# A nanobody against an Actinomycetes HTH LysR-type domain-containing protein

Target sequence: MDVTLLSAFVRVSEIGSISEAAPVLGYSQPGLSQRIQSLERRLGCRLFERGPQGVQLTDTGAAVLPYARILLTVADELAATARRPVG

Starting nanobody: QVQLVESGGGVVQPGRSLRLSCAASGSIFFIVEMGWYRQAPGKQRELVASISAFGGTTNYADSVKGRFTISRDNSKNTMYLQMNSLKPEDTAVYYCYAKAYVLVGGRVLDAEDYWGQGTQVTVSS

Modelled complex:
Amino acid sequence: MDVTLLSAFVRVSEIGSISEAAPVLGYSQPGLSQRIQSLERRLGCRLFERGPQGVQLTDTGAAVLPYARILLTVADELAATARRPVG
Amino acid sequence: QVQLVESGGGVVQPGRSLRLSCAASGSIFFIVEMGWYRQAPGKQRELVASISAFGGTTNYADSVKGRFTISRDNSKNTMYLQMNSLKPEDTAVYYCYAKAYVLVGGRVLDAEDYWGQGTQVTVSS
Repeated sequence: MDVTLLSAFVRVSEIGSISEAAPVLGYSQPGLSQRIQSLERRLGCRLFERGPQGVQLTDTGAAVLPYARILLTVADELAATARRPVG
Repeated sequence: QVQLVESGGGVVQPGRSLRLSCAASGSIFFIVEMGWYRQAPGKQRELVASISAFGGTTNYADSVKGRFTISRDNSKNTMYLQMNSLKPEDTAVYYCYAKAYVLVGGRVLDAEDYWGQGTQVTVSS
């Protein structure tokens, strides 16, 4: 599971809009949309549904979101550990 | 859904040591962060020390650096604060804090903050 796919998922869920999230993450709108679709294919489910104000989580998306946040937290811990002097 | 129970507080002379413990229990899925806060009479609650999920990041208030050490044992969901070279200004109620995800009805909920009831530390001759 690519950490950048999880990060894209979490950020889009917080912002509620792919068009608004894309520049924040440094992607084009089509690039971000493709990353979300890639994660959905890997999980075998839809994480977002389309709406007039952007996107919102599906029931499955809401159930998955805490796991994605936890995985990102552990990834940050790994990076922080790697930067510290051994001691 | 998460209970935090502090222990190890008491009355000690200046220059002595105490070790505080905070045991977390309940429907815990993952504890993102734990910390110790303290509040002296007439003052605001302040951070003393915090520790990340696996100890990769620790933070200390300037007033306790070099004297206090935070640690956690994830196998017991327990956090410790070793307080050496205690001073009268360390006198306060010490509160355990945790940010944790819980498992309720088969679902992991978003993280919330949890607090203990506090344990008194008094440094006095």

The site was a mostly helical stretch of the target, from Leu65 to Arg84. The nanobody's CDR1 and CDR3 loops covered Pro66, Tyr67, Arg69, Ile70 and Val74, while CDR2 gathered around Glu77.

Numbering is sequential along each chain and follows no antibody scheme. Residues named here from 59 to 84 are the target's, and all others are the binder's. All structures and outcomes were computed, with nothing measured experimentally. Each trial was built on and compared with the template, the best design so far.

## The charged residues Glu77 and Arg69

Trial 1 made G55N, at a glycine whose backbone hydrogen-bonded to target Glu77. The variant was predicted to bind far worse and could not be placed reliably. Glycine may allow a loop shape that other residues adopt less easily.

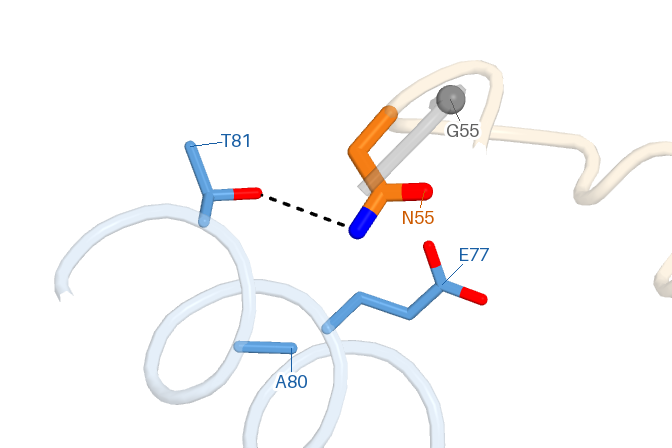
G55N near target Glu77, Ala80 and Thr81, with the old side chain gray, the new one orange and target residues blue. In every panel, a dashed line is a polar contact in that particular model; the text goes by what most predictions agree on, which may be fewer bonds.

In trial 2, D110N neutralized an aspartate that formed a salt bridge with target Arg69. The mutation was predicted to be neutral. Asn110 only grazed Leu65, Pro66 and Arg69, suggesting that the bridge had offered little net benefit.

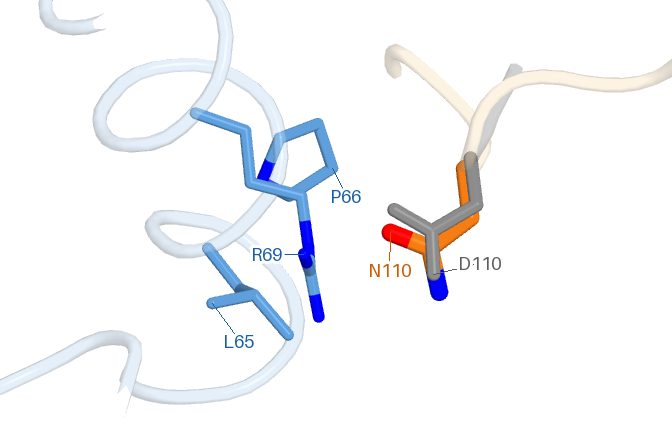
D110N beside target Leu65, Pro66 and Arg69.

Trial 3 paired S52Y with T57Q. Ser52 had hydrogen-bonded to target Glu77, while Thr57 brushed Glu77, Ala80 and Arg84. The result was a poorer predicted binder with an uncertain pose. Tyrosine may have crowded Glu77, though neither mutation was tested alone.

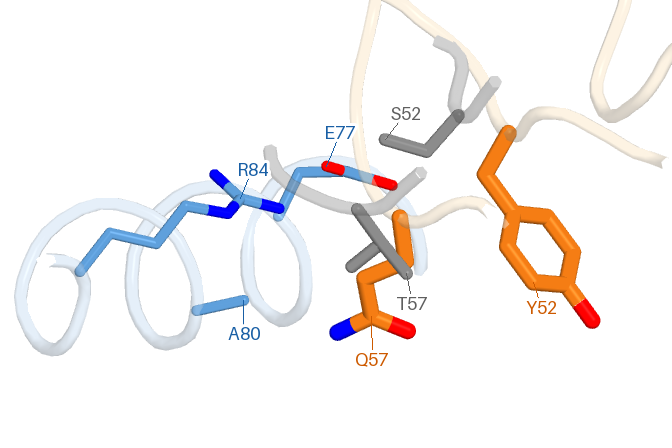
S52Y and T57Q near target Glu77, Ala80 and Arg84.

Trial 4 combined G56R, at another backbone partner of target Glu77, with V108K, at a valine resting on Pro66 and Tyr67. The pair was computed to be unfavorable, and no dependable complex emerged. Either long, charged side chain might have been hard to accommodate.

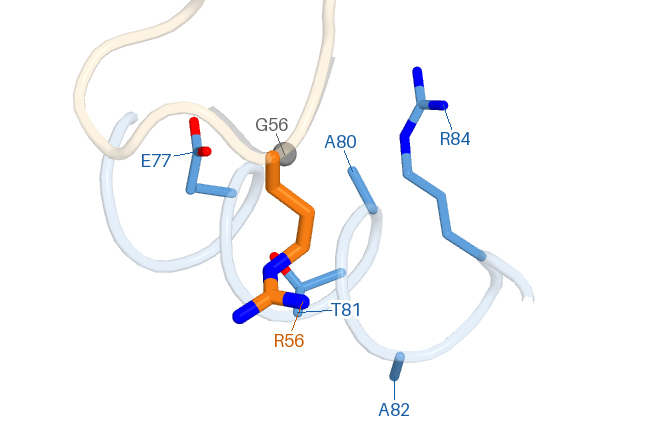
G56R laid onto the template's pose, near target Glu77, Ala80 and Arg84.

Trial 5 changed the same Glu77-binding glycine with G56A. This was predicted to be beneficial, and the variant became the template. Ala56 kept the backbone bond, added another to target Arg84 and packed against Glu77. A methyl group probably filled a small space or steadied the loop.

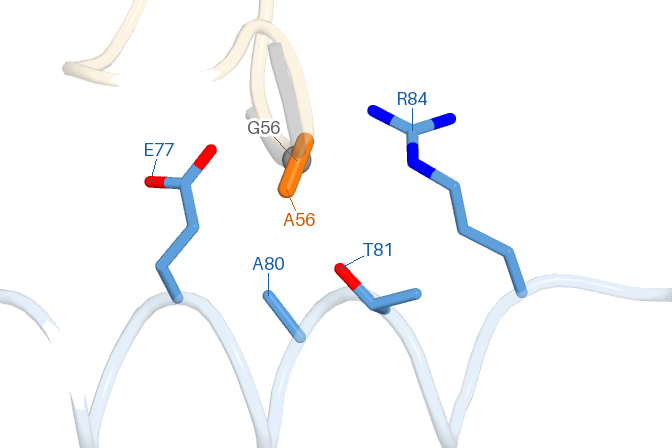
G56A among target Glu77, Ala80, Thr81 and Arg84.

## The surface around Ile70 and Thr73

Trial 6 introduced F29W and R107V. Phe29 had lain against target Tyr67 and Ile70, whereas Arg107 skimmed Ala62 and Ala63. The pair was predicted to be strongly deleterious, leaving no credible pose. Tryptophan may have been too bulky, but R107V could also have contributed.

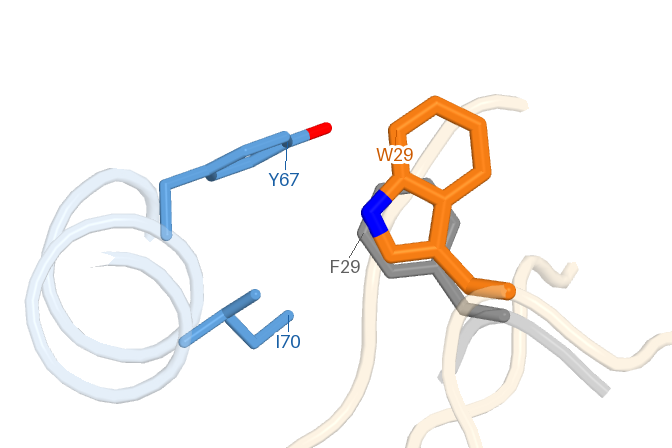
F29W beside target Tyr67 and Ile70.

Trial 7 made F29V, F30L, G55E and R107F. Phe29 and Phe30 together had covered target Tyr67, Ile70, Thr73 and Val74, Gly55 bonded to Glu77, and Arg107 made only glancing contact. The variant was predicted to bind worse. Val29 and Leu30 scarcely reached the helix. That loss plausibly outweighed a backbone bond from Glu55 to Arg84 and new packing of Phe107 on Ala63 and Val32 on Thr73.

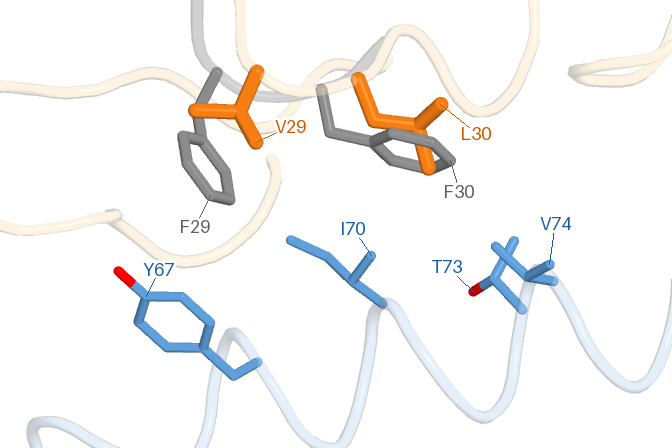
F29V and F30L facing target Tyr67, Ile70, Thr73 and Val74.

In trial 8, Y101W enlarged a ring seated on target Pro66 and Ile70. It gave a far poorer predicted binder whose placement was unresolved. The wider indole probably did not fit the space that tyrosine occupied.

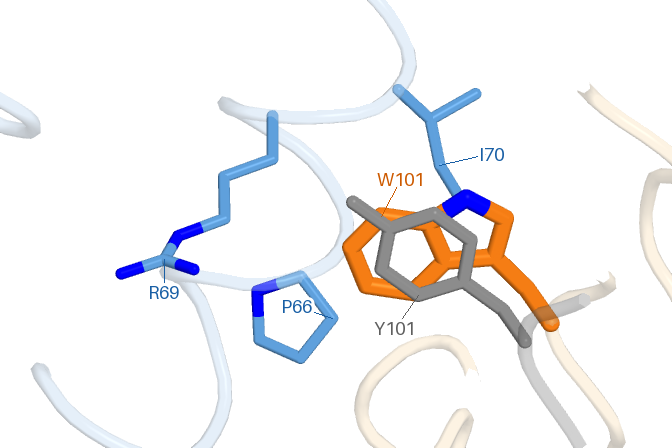
Y101W near target Pro66, Arg69 and Ile70.

Trial 9 brought V32D and L109Q to residues in faint contact with target Thr73 and Pro66, respectively. The pair was predicted to be advantageous, and both entered the template. Asp32 packed against Thr73 and hydrogen-bonded to it, while Gln109 stayed peripheral. Gly55 gained a backbone bond to Arg84 and Asp110 packed on Arg69, although Phe30 left Val74. A polar partner for threonine is a likely explanation, but V32D was not isolated.

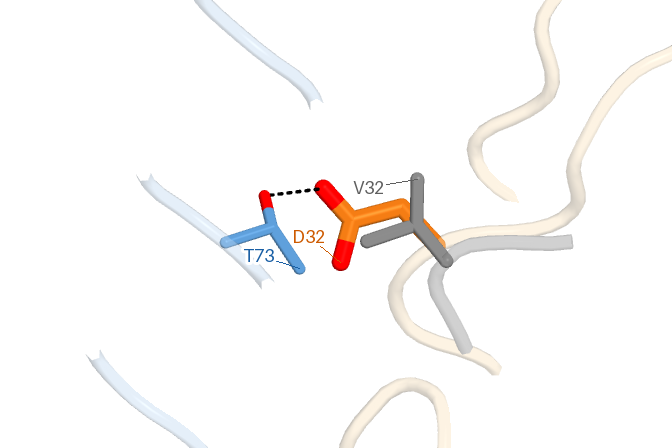
V32D beside target Thr73.

## CDR2 and CDR3 along the helix

Trial 10 combined S52H, F54N, Y101F and R107V. Ser52 and Phe54 had held target Glu77, and Tyr101 lay across Pro66, Arg69 and Ile70. Arg107 now bonded to the Asp59 backbone and packed on Ala63. The set was predicted to be severely damaging. No trustworthy structure resulted, so the cause could not be traced.

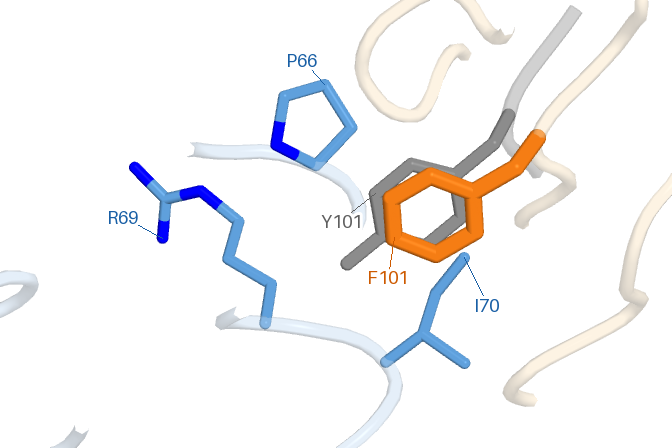
Y101F beside target Pro66, Arg69 and Ile70.

Trial 11 combined A53V, T57R, D110N and A111P. Ala53 had a backbone bond to target Glu77, Thr57 grazed Ala80, Asp110 bridged to Arg69, and Ala111 lacked a steady contact. The variant was predicted to bind better and became the template. Val53 packed against Thr73 and Glu77, Arg57 against Ala80, and Pro111 against Arg69. Asn110 hydrogen-bonded to Arg69, and Gly55 regained its bond to Glu77. Broader packing may explain the gain, with no single mutation separable from the rest.

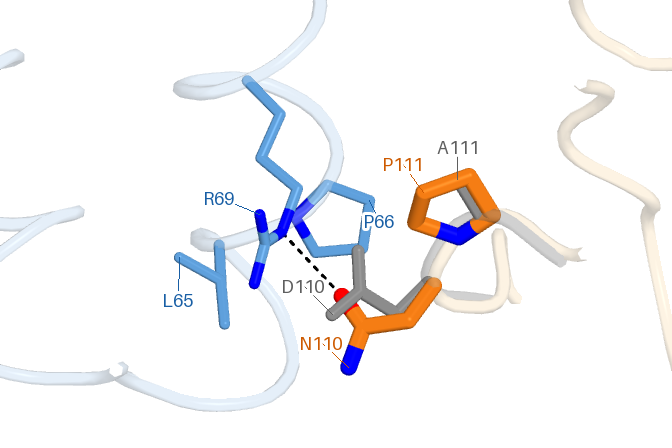
D110N and A111P near target Leu65, Pro66 and Arg69.

Trial 12 made F54S, A56S, V108N and N110G. Phe54 had contacted target Val74 and Glu77, and Ala56 touched Glu77, Ala80 and Arg84. Val108 covered Pro66 and Tyr67, and Asn110 bonded to Arg69. The set was computed to be highly unfavorable. Both serines hydrogen-bonded to Glu77, Arg57 formed a salt bridge with it, and Asn108 kept valine's contacts. However, the bond to Arg69 vanished, as did packing by residues 32, 53, 54 and 56. The new polar contacts apparently could not compensate.

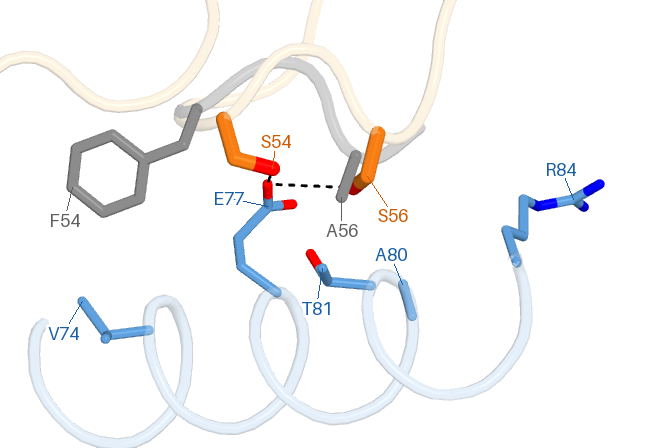
F54S and A56S near target Val74, Glu77, Ala80 and Arg84.

## The helix face from Pro66 to Glu77

In trial 13, Y101M replaced the ring lying on target Pro66, Arg69 and Ile70. The mutation was predicted to be deleterious. Methionine reached the same residues, but Asn110 lost its hydrogen bond to Arg69. Tyrosine's particular shape may help position that arginine.

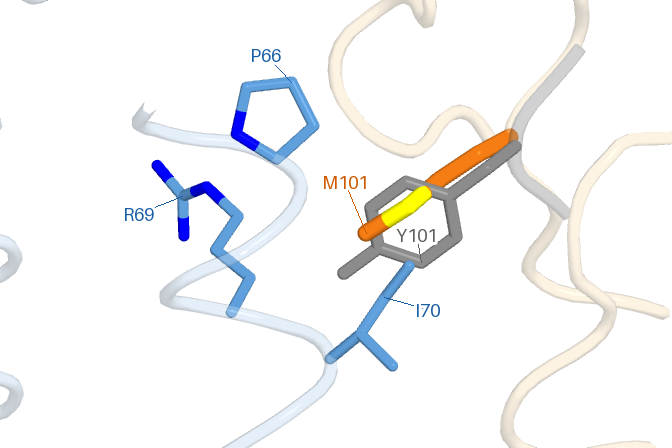
Y101M against target Pro66, Arg69 and Ile70.

Trial 14 tested F29N, at the ring covering target Tyr67 and Ile70. The variant was a poorer predicted binder. Asn29 merely brushed Ile70, and was probably too short and polar for this hydrophobic patch.

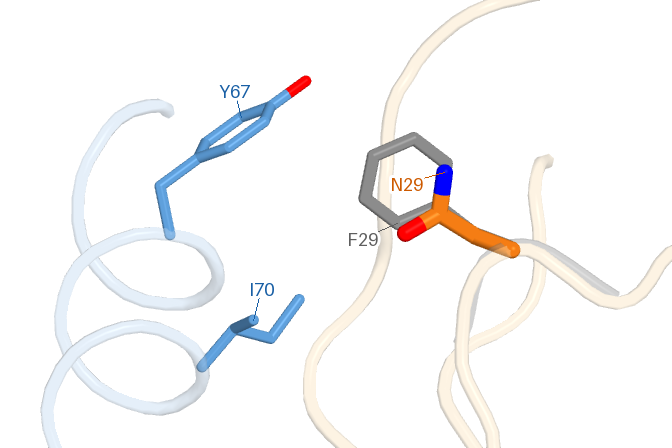
F29N beside target Tyr67 and Ile70.

Trial 15 introduced F30Y, D32Y, R57Y and Y101R. Phe30 had rested on target Ile70 and Thr73, Asp32 bonded to Thr73, Arg57 met Ala80, and Tyr101 covered Pro66, Arg69 and Ile70. The variant was predicted to bind much worse and had no settled pose. Arg101 may have repelled Arg69, or Tyr32 may have crowded Thr73.

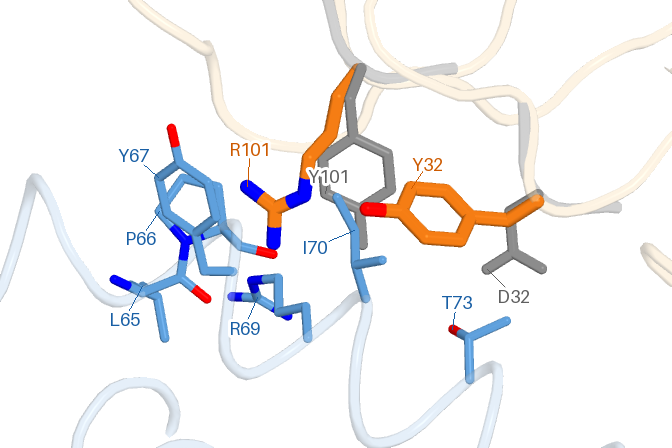
Y101R and D32Y laid onto the template's pose, near target Pro66, Arg69, Ile70 and Thr73.

In trial 16, V53H replaced a valine packed against target Thr73 and Glu77. It was computed to be unfavorable. His53 traded that packing for a backbone bond to Glu77, while Phe30 lost Thr73 and Ala56 lost Ala80. Arg57 gained a salt bridge to Asp76 but approached the like-charged Arg83. The larger, more polar histidine seems to have shifted the loop.

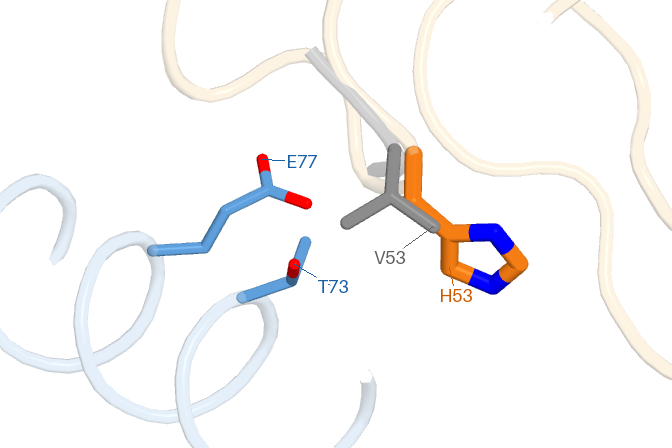
V53H beside target Thr73 and Glu77.

Trial 17 made V53Y, Y101Q, V108F and N110F. Val53 had sat on target Thr73 and Glu77, while the three CDR3 residues together engaged Pro66, Tyr67, Arg69 and Ile70. The combination was predicted to be strongly damaging, and its contacts could not be assigned. Removing one fitted ring and adding three elsewhere may have spoiled the match in shape.

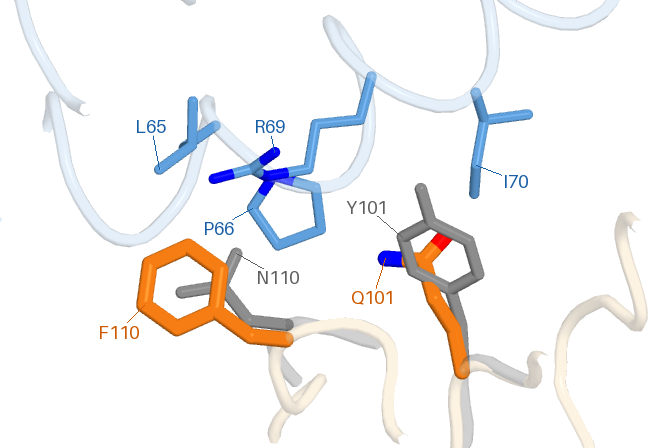
Y101Q and N110F laid onto the template's pose, near target Leu65, Pro66, Arg69 and Ile70.

Trial 18 paired F29P, at the contact with target Tyr67 and Ile70, with G55A, at a backbone partner of Glu77. This gave a far poorer predicted binder with no reliable orientation. Both mutations restrict the backbone and one removes a ring, so either could have been responsible.

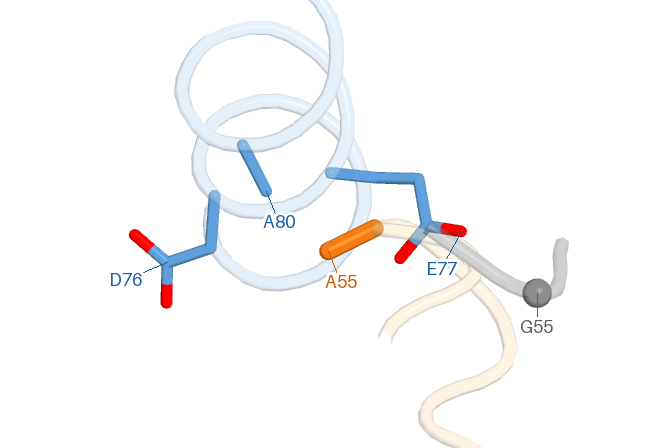
G55A laid onto the template's pose, near target Asp76, Glu77 and Ala80.

Trial 19 combined F30M, S52G, R57E and Y101F. Phe30 had touched target Ile70 and Thr73, Ser52 bonded to Glu77, Arg57 lay on Ala80, and Tyr101 spanned Pro66, Arg69 and Ile70. The variant was predicted to bind far worse, without a convincing complex. Losing serine's hydroxyl and adding an acid near Glu77 may have mattered, though the mutations were not separated.

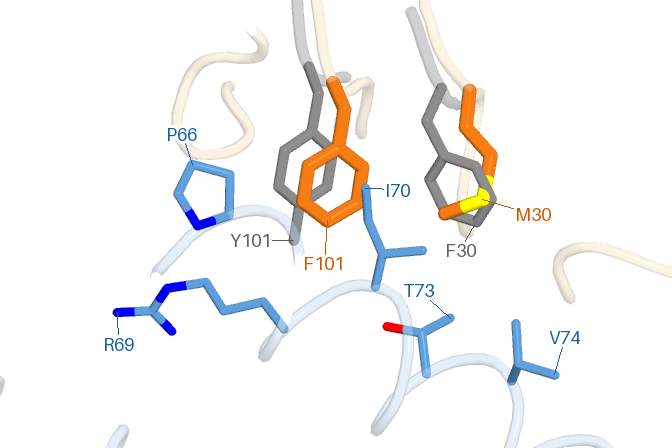
Y101F and F30M near target Pro66, Arg69, Ile70, Thr73 and Val74.

## The whole interface

The best design came from trial 11 and carried V32D, A53V, G56A, T57R, L109Q, D110N and A111P. It was a far better predicted binder than the starting nanobody, with a confidently modelled interface.

Final nanobody: QVQLVESGGGVVQPGRSLRLSCAASGSIFFIDEMGWYRQAPGKQRELVASISVFGARTNYADSVKGRFTISRDNSKNTMYLQMNSLKPEDTAVYYCYAKAYVLVGGRVQNPEDYWGQGTQVTVSS

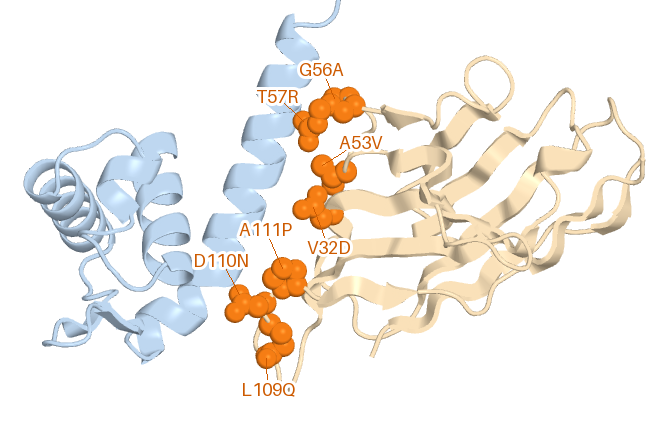
The final complex, with the target pale blue, the binder pale orange and side chains that differ from the start as orange spheres.

The predictions favor a binder that covers the target's Pro66, Tyr67 and Ile70 with Phe29, Phe30, Tyr101 and Val108. Single mutations support phenylalanine at 29 and tyrosine at 101 most directly. Around target Glu77, they favor a hydrogen-bonding CDR2 with a small Ser52, glycine at 55 and alanine at 56, together with nonpolar packing from Val53 and Phe54.

Grouped mutations suggest a short hydrogen-bond acceptor at 32 for target Thr73, along with Arg57 against Ala80 and Pro111 against Arg69. Position 110 needed no negative charge. The predictions argue against asparagine at 29 or 55, histidine at 53, and tryptophan or methionine at 101. More tentatively, they discourage bulk at 52 or 56 and trading close packing for extra polar contacts.